Biochemist: The target is acyl carrier protein from Bacillota, a small protein that carries growing acyl chains.

Its sequence is: MEQTKEMKQIIAQIIQDIQEQQSYRAVEAGDDVRVIEDLGFSSLDIAQLVAQMEMETGVDPFSQGETISSITTVGSICDIYQKYMDSAQS

The starting binder, a nanobody, is: EVQLLESGGGEVQPGGSLRLSCAASGFTLSTYSMSWYRQAPGKQREWVSIIRFGDNTEYAESVKGRFTISRDNAKNTLYLQMSSLRAEDTAVYYCARKKRYGVPPSDLENQYWGQGTLVTVKP

Here is the predicted structure of the unmutated complex.
Amino acid sequence: MEQTKEMKQIIAQIIQDIQEQQSYRAVEAGDDVRVIEDLGFSSLDIAQLVAQMEMETGVDPFSQGETISSITTVGSICDIYQKYMDSAQS
Amino acid sequence: EVQLLESGGGEVQPGGSLRLSCAASGFTLSTYSMSWYRQAPGKQREWVSIIRFGDNTEYAESVKGRFTISRDNAKNTLYLQMSSLRAEDTAVYYCARKKRYGVPPSDLENQYWGQGTLVTVKP
Repeated sequence: MEQTKEMKQIIAQIIQDIQEQQSYRAVEAGDDVRVIEDLGFSSLDIAQLVAQMEMETGVDPFSQGETISSITTVGSICDIYQKYMDSAQS
Repeated sequence: EVQLLESGGGEVQPGGSLRLSCAASGFTLSTYSMSWYRQAPGKQREWVSIIRFGDNTEYAESVKGRFTISRDNAKNTLYLQMSSLRAEDTAVYYCARKKRYGVPPSDLENQYWGQGTLVTVKP
């Protein structure tokens, strides 16, 4: 539970960074916020988000069979990365 | 704003141990990947270790098994426990936090750095 809260904080920070870099309107990144429809993220913005999540977590779900289409809401990002962090045991 | 301050360096005999500390301010350490780098005289700065979200750690091959990266989130402080030190470990040690902007570039150019702490392992 505390790790999930911290992961959501990381995701929110990365979303905020992308919004600032692209001069997008700052939209609060709640779990139900849609990445494309509500945040206005392009395919490149989503790729940047995925790259930053890999940097912070050390996992790449999309090299392990996850699909980009699974990224729909801010909450889905957290679910994806939590799933693959739970399965990573080295 | 973002500040990193290393400490704990000093002189030590071969086979000795030191613990380096890096006090962080201006950000919450627990939500960022944190790294140690080192730079020997006349050489390029080289990566030593990283700790990522969930305490996922990695080490350069040259230090694996001898160095341990850790952090204390309550103190907002990163640590490097060094043991079995060798002459080739002599260097200025830097903590670093990657900047979270853009596609990740070269590790050396996209970091916030501390001022460094000198570790000298006597020959």

Where is the site?

Structural biologist: On a mostly helical surface, including target residues from Gln3 to Asp17 and from Gln52 to Gly58, plus Met85 and Gln89. Numbering is sequential along each chain and follows no antibody scheme. All structures and outcomes here are predicted, not measured.

Biochemist: The first candidate has S30K and R100H. The binder's Ser30 grazes target Glu6, while Arg100 in CDR3 hydrogen-bonds to target Gln13, rests against Ile14 and forms a salt bridge with Glu56. Do these substitutions improve predicted binding?

Structural biologist: No, they make it far worse, with no reliable placement on the target. Histidine is shorter and mostly uncharged, so it probably loses the salt bridge, though Lys30 may contribute. The starting nanobody remains the working design.

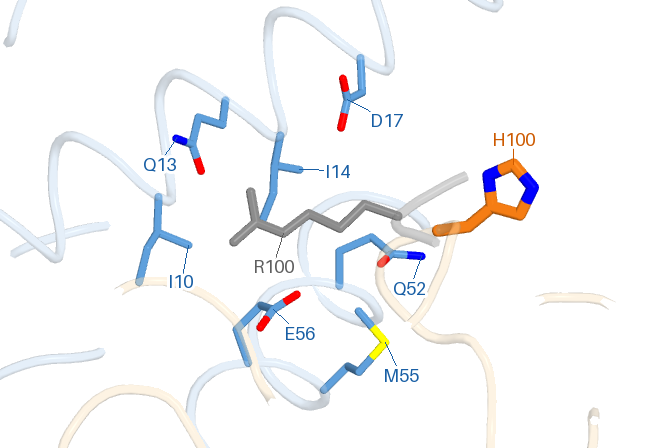
R100H overlaid near target Gln13, Ile14 and Glu56, with the old side chain gray, the new one orange and target residues blue. In every panel, a dashed line is a polar contact in that particular model; some don't hold up in repeat predictions, and the text doesn't count them.

Biochemist: Next, R52I and R100F. The binder's Arg52, in CDR2, hydrogen-bonds to the target's Met55 backbone and lies against Thr57; Arg100 pairs with target Glu56. Is the modelled effect on affinity positive, negative, or null?

Structural biologist: Strongly negative, and the complex is uncertain. Neither hydrophobic side chain can donate arginine's hydrogen bonds, which may explain the loss.

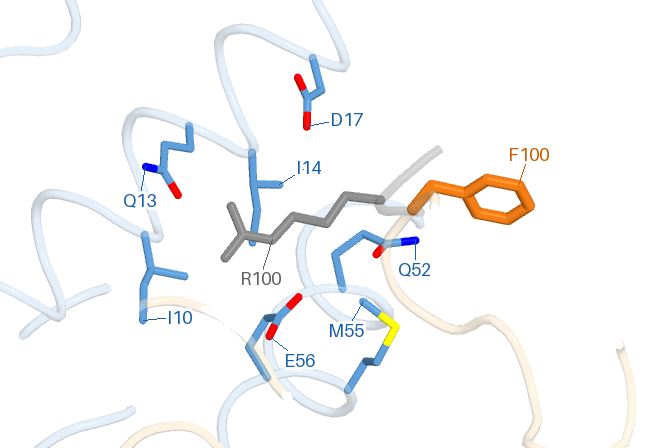
R100F overlaid beside target Gln13, Ile14 and Glu56.

Biochemist: The binder's Ser33 hydrogen-bonds to target Glu56 and the Met55 backbone, and its Asn56 to the target's Thr57 backbone. With S33N and N56T, is it expected to hold on any differently?

Structural biologist: Yes, it is predicted to lose much of its hold, with no clear pose. Asparagine may crowd position 33, or threonine may fall short of the target backbone.

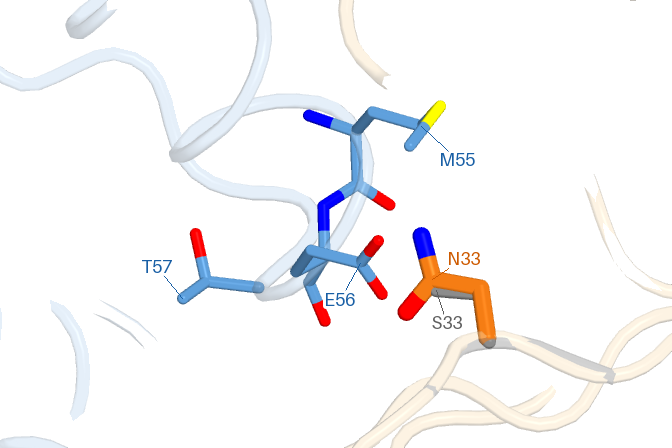
S33N overlaid near target Met55, Glu56 and Thr57.

Biochemist: T31Y replaces a CDR1 residue touching target Gln9 and Ile10, and R100N replaces the partner of target Glu56. Do they make the modelled binder bind better?

Structural biologist: No, predicted binding is much worse, and the new contacts are unclear. Asparagine lacks arginine's reach and charge, though tyrosine's bulk could also matter.

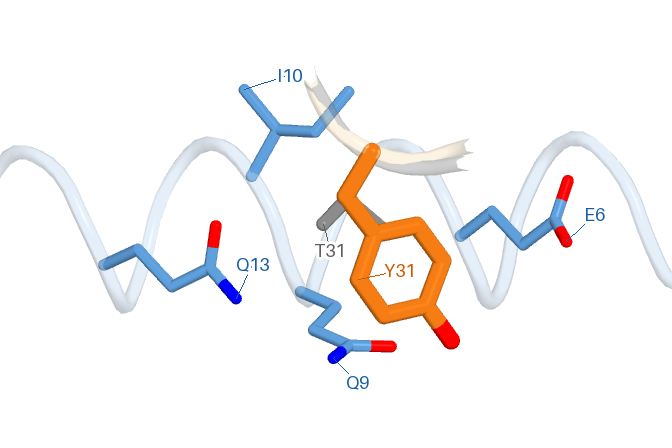
T31Y overlaid near target Glu6, Gln9 and Ile10.

Biochemist: Take R52E and Y101L. The binder's Arg52 bonds to the target's Met55 backbone, and Tyr101 leans on target Gln21. Does computed binding go up, down, or stay flat?

Structural biologist: Sharply down, without a dependable pose. Glutamate cannot donate a hydrogen bond to a backbone carbonyl, and nearby target Glu54 and Glu56 may repel it. Leucine's share is unknown.

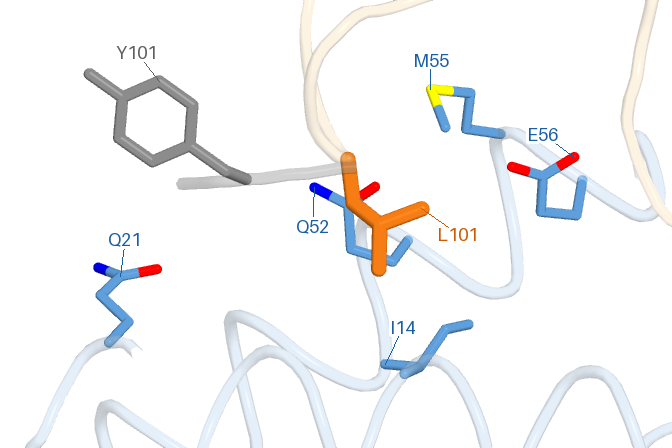
Y101L overlaid near target Ile14, Gln21 and Gln52.

Biochemist: Suppose the binder carries T31R, where threonine meets target Gln9 and Ile10, and R52K, where arginine meets target Met55 and Thr57. Would predicted binding get stronger?

Structural biologist: No, it would weaken greatly, leaving the placement uncertain. Lysine keeps the charge but changes the hydrogen-bonding geometry, and Arg31 may sit poorly against the target's nonpolar Ile10.

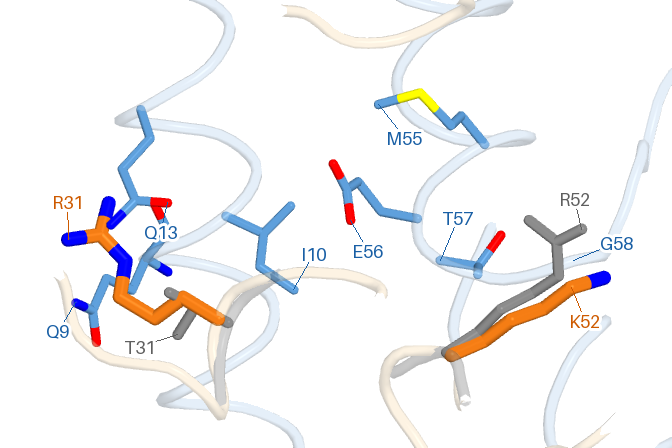
T31R and R52K overlaid near target Gln9, Ile10, Met55 and Thr57.

Biochemist: Now R100E and G102A. The binder's Arg100 pairs with target Glu56, while Gly102 has no lasting contact. Does this improve modelled binding?

Structural biologist: No, it makes it far worse, and no trustworthy complex emerges. Reversing the charge probably turns attraction into repulsion, and alanine might also restrict the loop.

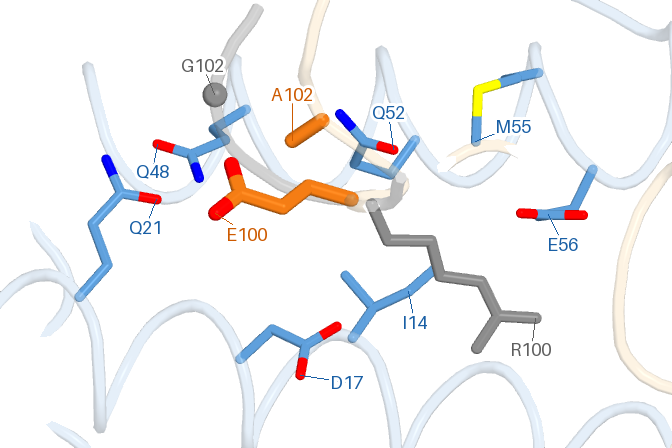
R100E and G102A overlaid near target Asp17, Gln52 and Glu56.

Biochemist: The binder's Phe53 nestles among target Gln3, Glu6, Met7, Ile10, Thr57 and Met85, and bonds backbone to backbone with Glu56. Its Pro104 has no consistent partner. Is the predicted effect of F53W with P104S positive, negative, or null?

Structural biologist: Very negative, with the pose in doubt. Tryptophan may be too large for that pocket, while losing proline could loosen CDR3.

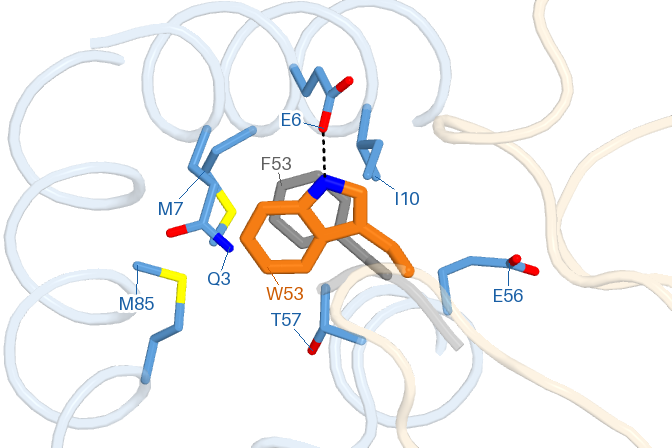
F53W among target Met7, Ile10, Thr57 and Met85.

Biochemist: Next, Y32F and S33A. The binder's Tyr32 brushes target Gln13 and Glu56, and Ser33 hydrogen-bonds to target Met55 and Glu56. Does the modelled binder hold on any differently?

Structural biologist: Yes, it is predicted to hold on better, and this becomes the working design. Phe32 keeps the same light contacts. Ala33 loses the hydroxyl's bonds but retains its backbone bond to target Glu56, and Ser30 gains a hydrogen bond to target Glu6. Small size may matter more than polarity at position 33, though neither substitution can take sole credit.

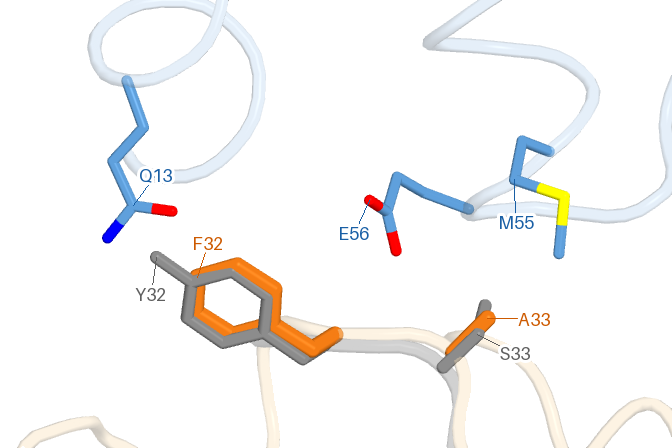
Y32F and S33A beside target Gln13, Met55 and Glu56.

Biochemist: A33M changes that alanine, bonded to target Glu56, and F53V changes the ring beside target Met7, Ile10 and Met85. Do they make computed binding better?

Structural biologist: No, much worse, and the binder has no convincing position. Methionine may crowd the close backbone approach, while valine probably underfills the pocket.

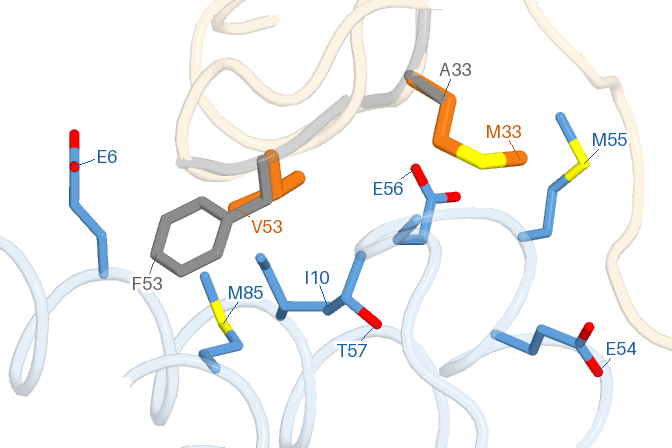
A33M and F53V overlaid near target Ile10, Met55, Glu56 and Met85.

Biochemist: Consider K98P and Y101F. The binder's Lys98 lies against target Met55, and Tyr101 now only skims target Gln21. Up, down, or flat for predicted binding?

Structural biologist: Up, and both join the working design. Pro98 has no lasting contact, but Phe101 settles against target Ile10, Gln13, Ile14 and Glu56, with a backbone hydrogen bond to Gln52. The binder's Gly102 backbone bonds to target Glu56, Pro104 meets target Met55, and Thr31 reaches target Glu6. Meanwhile Arg100 loses its bond to target Gln13, Arg52 its contact with target Gly58, and Phe53 its contact with target Thr57. Proline may reshape the loop while the less polar ring suits the isoleucines, but their effects are not separated.

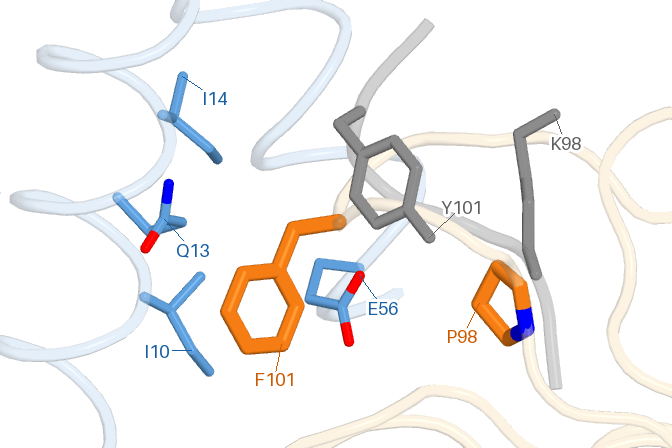
K98P and Y101F overlaid near target Ile10, Gln13, Ile14 and Glu56.

Biochemist: F101K replaces that ring against the target's isoleucines, and G102L the glycine bonded to target Glu56. Would binding be expected to get stronger?

Structural biologist: No, it would weaken severely, with no well-defined complex predicted. Lysine brings charge to a largely nonpolar patch, and leucine may not fit where glycine does.

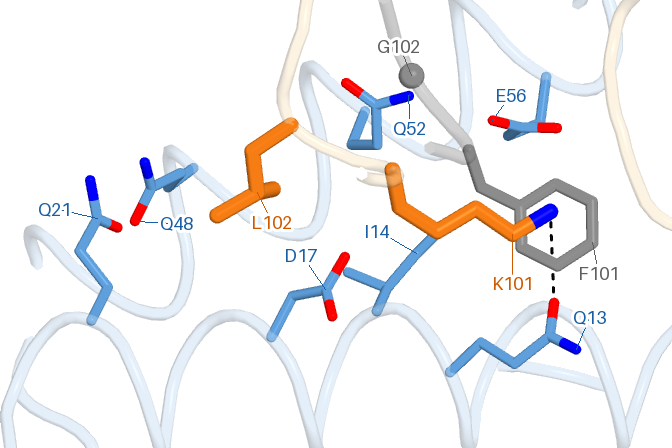
F101K and G102L near target Gln13, Ile14, Gln52 and Glu56.

Biochemist: Now F32I and G54L. The binder's Phe32 lightly contacts target Glu56, and Gly54 just reaches target Gln3, Met85 and Gln89. Does this candidate improve predicted binding?

Structural biologist: No, it makes it far worse, and the pose is unreliable. Such faint contacts don't explain that. Perhaps these residues support the shapes of their loops.

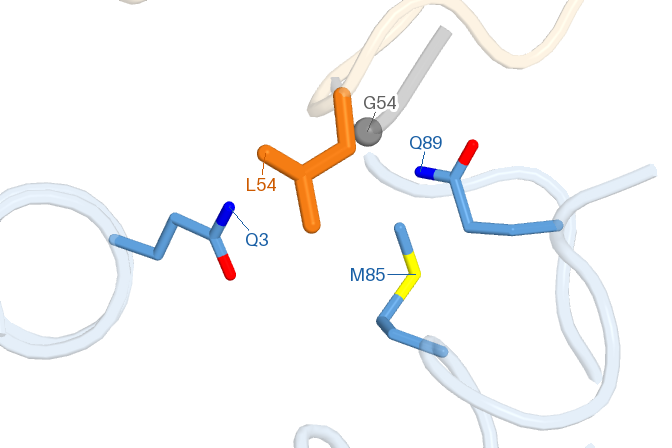
G54L near target Gln3, Met85 and Gln89.

Biochemist: F53Y alters the ring beside target Met7 and Met85, and F101N the ring against target Ile10 and Ile14. Is the computed effect on affinity positive, negative, or null?

Structural biologist: Heavily negative, with no credible placement. Both put polar groups against nonpolar surfaces, where shedding water is probably costly.

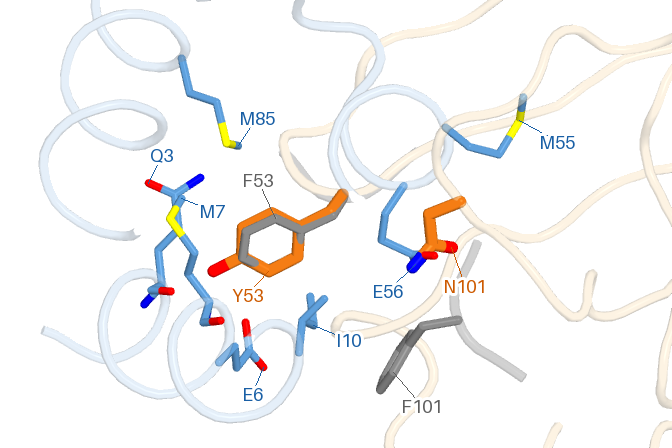
F53Y and F101N overlaid near target Met7, Ile10, Glu56 and Met85.

Biochemist: The binder's Arg52 bonds to the target's Met55 backbone and touches Glu56 and Thr57, while Pro104 rests on target Met55. With R52K and P104K, does its predicted hold change?

Structural biologist: Yes, it weakens. Lys52 touches those same residues but lacks the hydrogen bond, and Lys104 still meets target Met55. The binder's Ala33 also loses its backbone bond to target Glu56. The missing bonds are a plausible cause, though replacing proline could contribute.

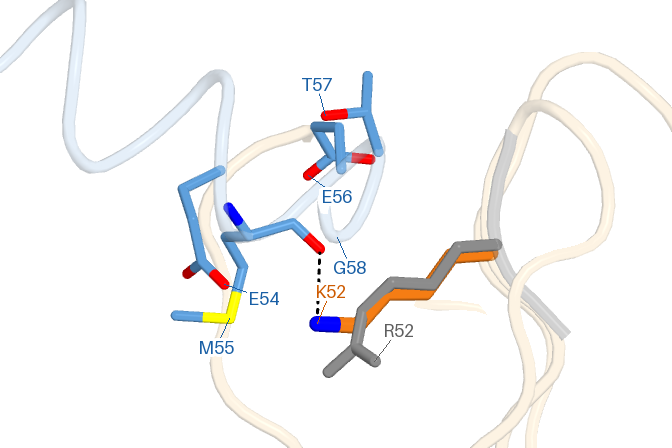
R52K beside target Met55, Glu56 and Thr57.

Biochemist: Next, R100A and F101L. The binder's Arg100 now merely grazes target Asp17, while Phe101 covers target Ile10, Gln13, Ile14 and Glu56. Does this candidate bind better in the prediction?

Structural biologist: No, it is predicted to bind worse. Ala100 has no regular partner, and Leu101 keeps the ring's neighbours and the backbone bond to target Gln52. The contacts explain little; leucine may fill the space less fully, or arginine's charge may still help near this acidic surface.

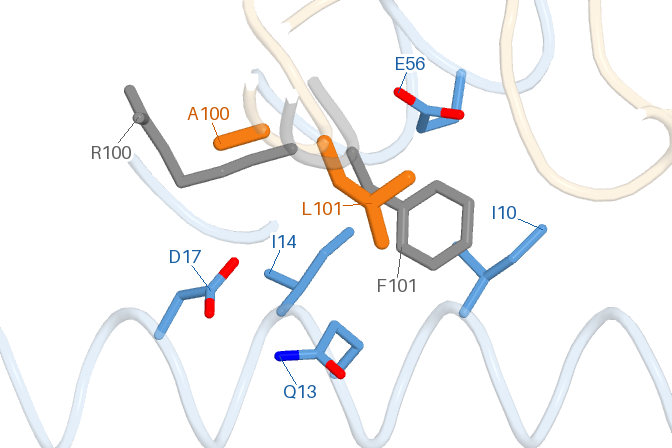
R100A and F101L near target Ile10, Ile14, Asp17 and Glu56.

Biochemist: Take T31L and V103L. The binder's Thr31 sits against target Glu6 and Ile10, and Val103 brushes target Met55. Is modelled binding up, down, or flat?

Structural biologist: Up, so the working design takes both. Leu31 touches the same target residues, while Leu103 makes no persistent contact. No new partner accounts for the gain. Leucine may cover target Ile10 better, but position 103 could help indirectly.

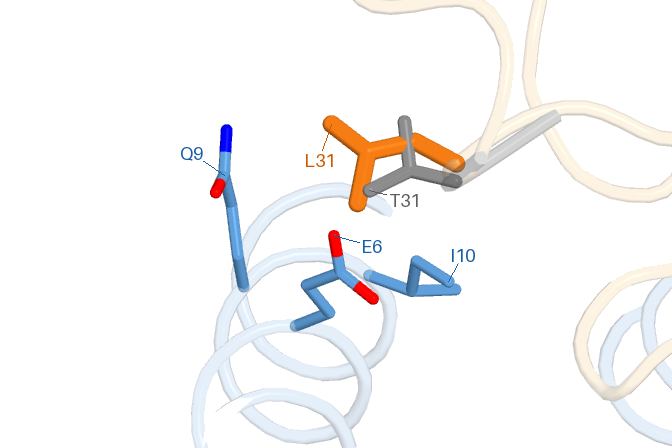
T31L beside target Glu6, Gln9 and Ile10.

Biochemist: L31R changes the leucine against target Glu6 and Ile10, and F101P the ring over target Ile10, Gln13, Ile14 and Glu56. Would predicted binding get stronger?

Structural biologist: No, it would weaken greatly. Arg31 only skims target Gln9, Ile10 and Glu56. Pro101 keeps target Gln13, Ile14 and the backbone bond to Gln52, but loses Ile10 and Glu56. Both substitutions reduce contact with target Ile10, a likely reason.

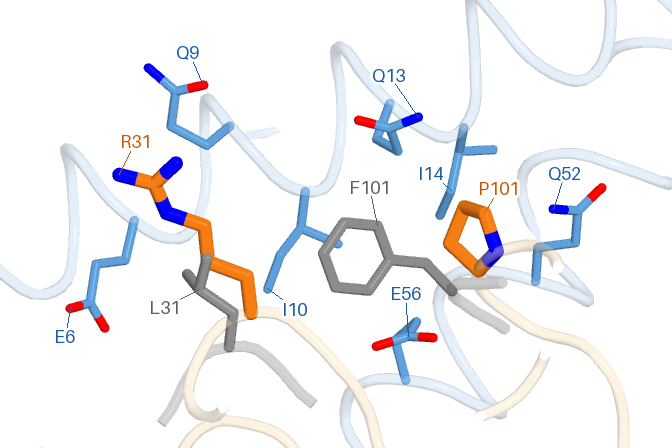
L31R and F101P near target Glu6, Ile10, Ile14 and Glu56.

Biochemist: Which design comes out best overall?

Structural biologist: The one carrying T31L, Y32F, S33A, K98P, Y101F and V103L. Its predicted binding is far better than the starting nanobody's, with moderate confidence in the interface.

Its sequence is: EVQLLESGGGEVQPGGSLRLSCAASGFTLSLFAMSWYRQAPGKQREWVSIIRFGDNTEYAESVKGRFTISRDNAKNTLYLQMSSLRAEDTAVYYCARPKRFGLPPSDLENQYWGQGTLVTVKP

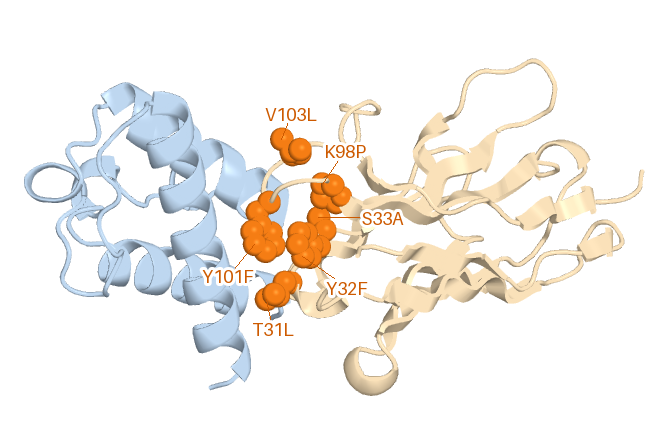
The whole final complex, with the target pale blue, the binder pale orange and side chains that differ from the start as orange spheres.

Biochemist: So what does this target want from a binder?

Structural biologist: The predictions favor nonpolar side chains around target Ile10: leucine at binder position 31, phenylalanine at 53 reaching target Met7 and Met85, and phenylalanine at 101 reaching target Ile14. Hydrogen bonds surround that core, from Ser30 to target Glu6 and from Arg52 to the target's Met55 backbone. The binder's backbone also engages target Glu56 at Ala33, Phe53 and Gly102, which probably calls for small residues at 33 and 102. Pro98 may help by shaping CDR3.

They argue against resizing either ring at 53 or 101, putting polar groups there, placing arginine at 31, replacing Arg52 or Arg100, or adding bulk at 33, 54 or 102. Since every candidate pairs substitutions, each preference is an inference. Overall, the predictions favor a closely fitted hydrophobic core, with room for the binder's backbone to approach target Glu56.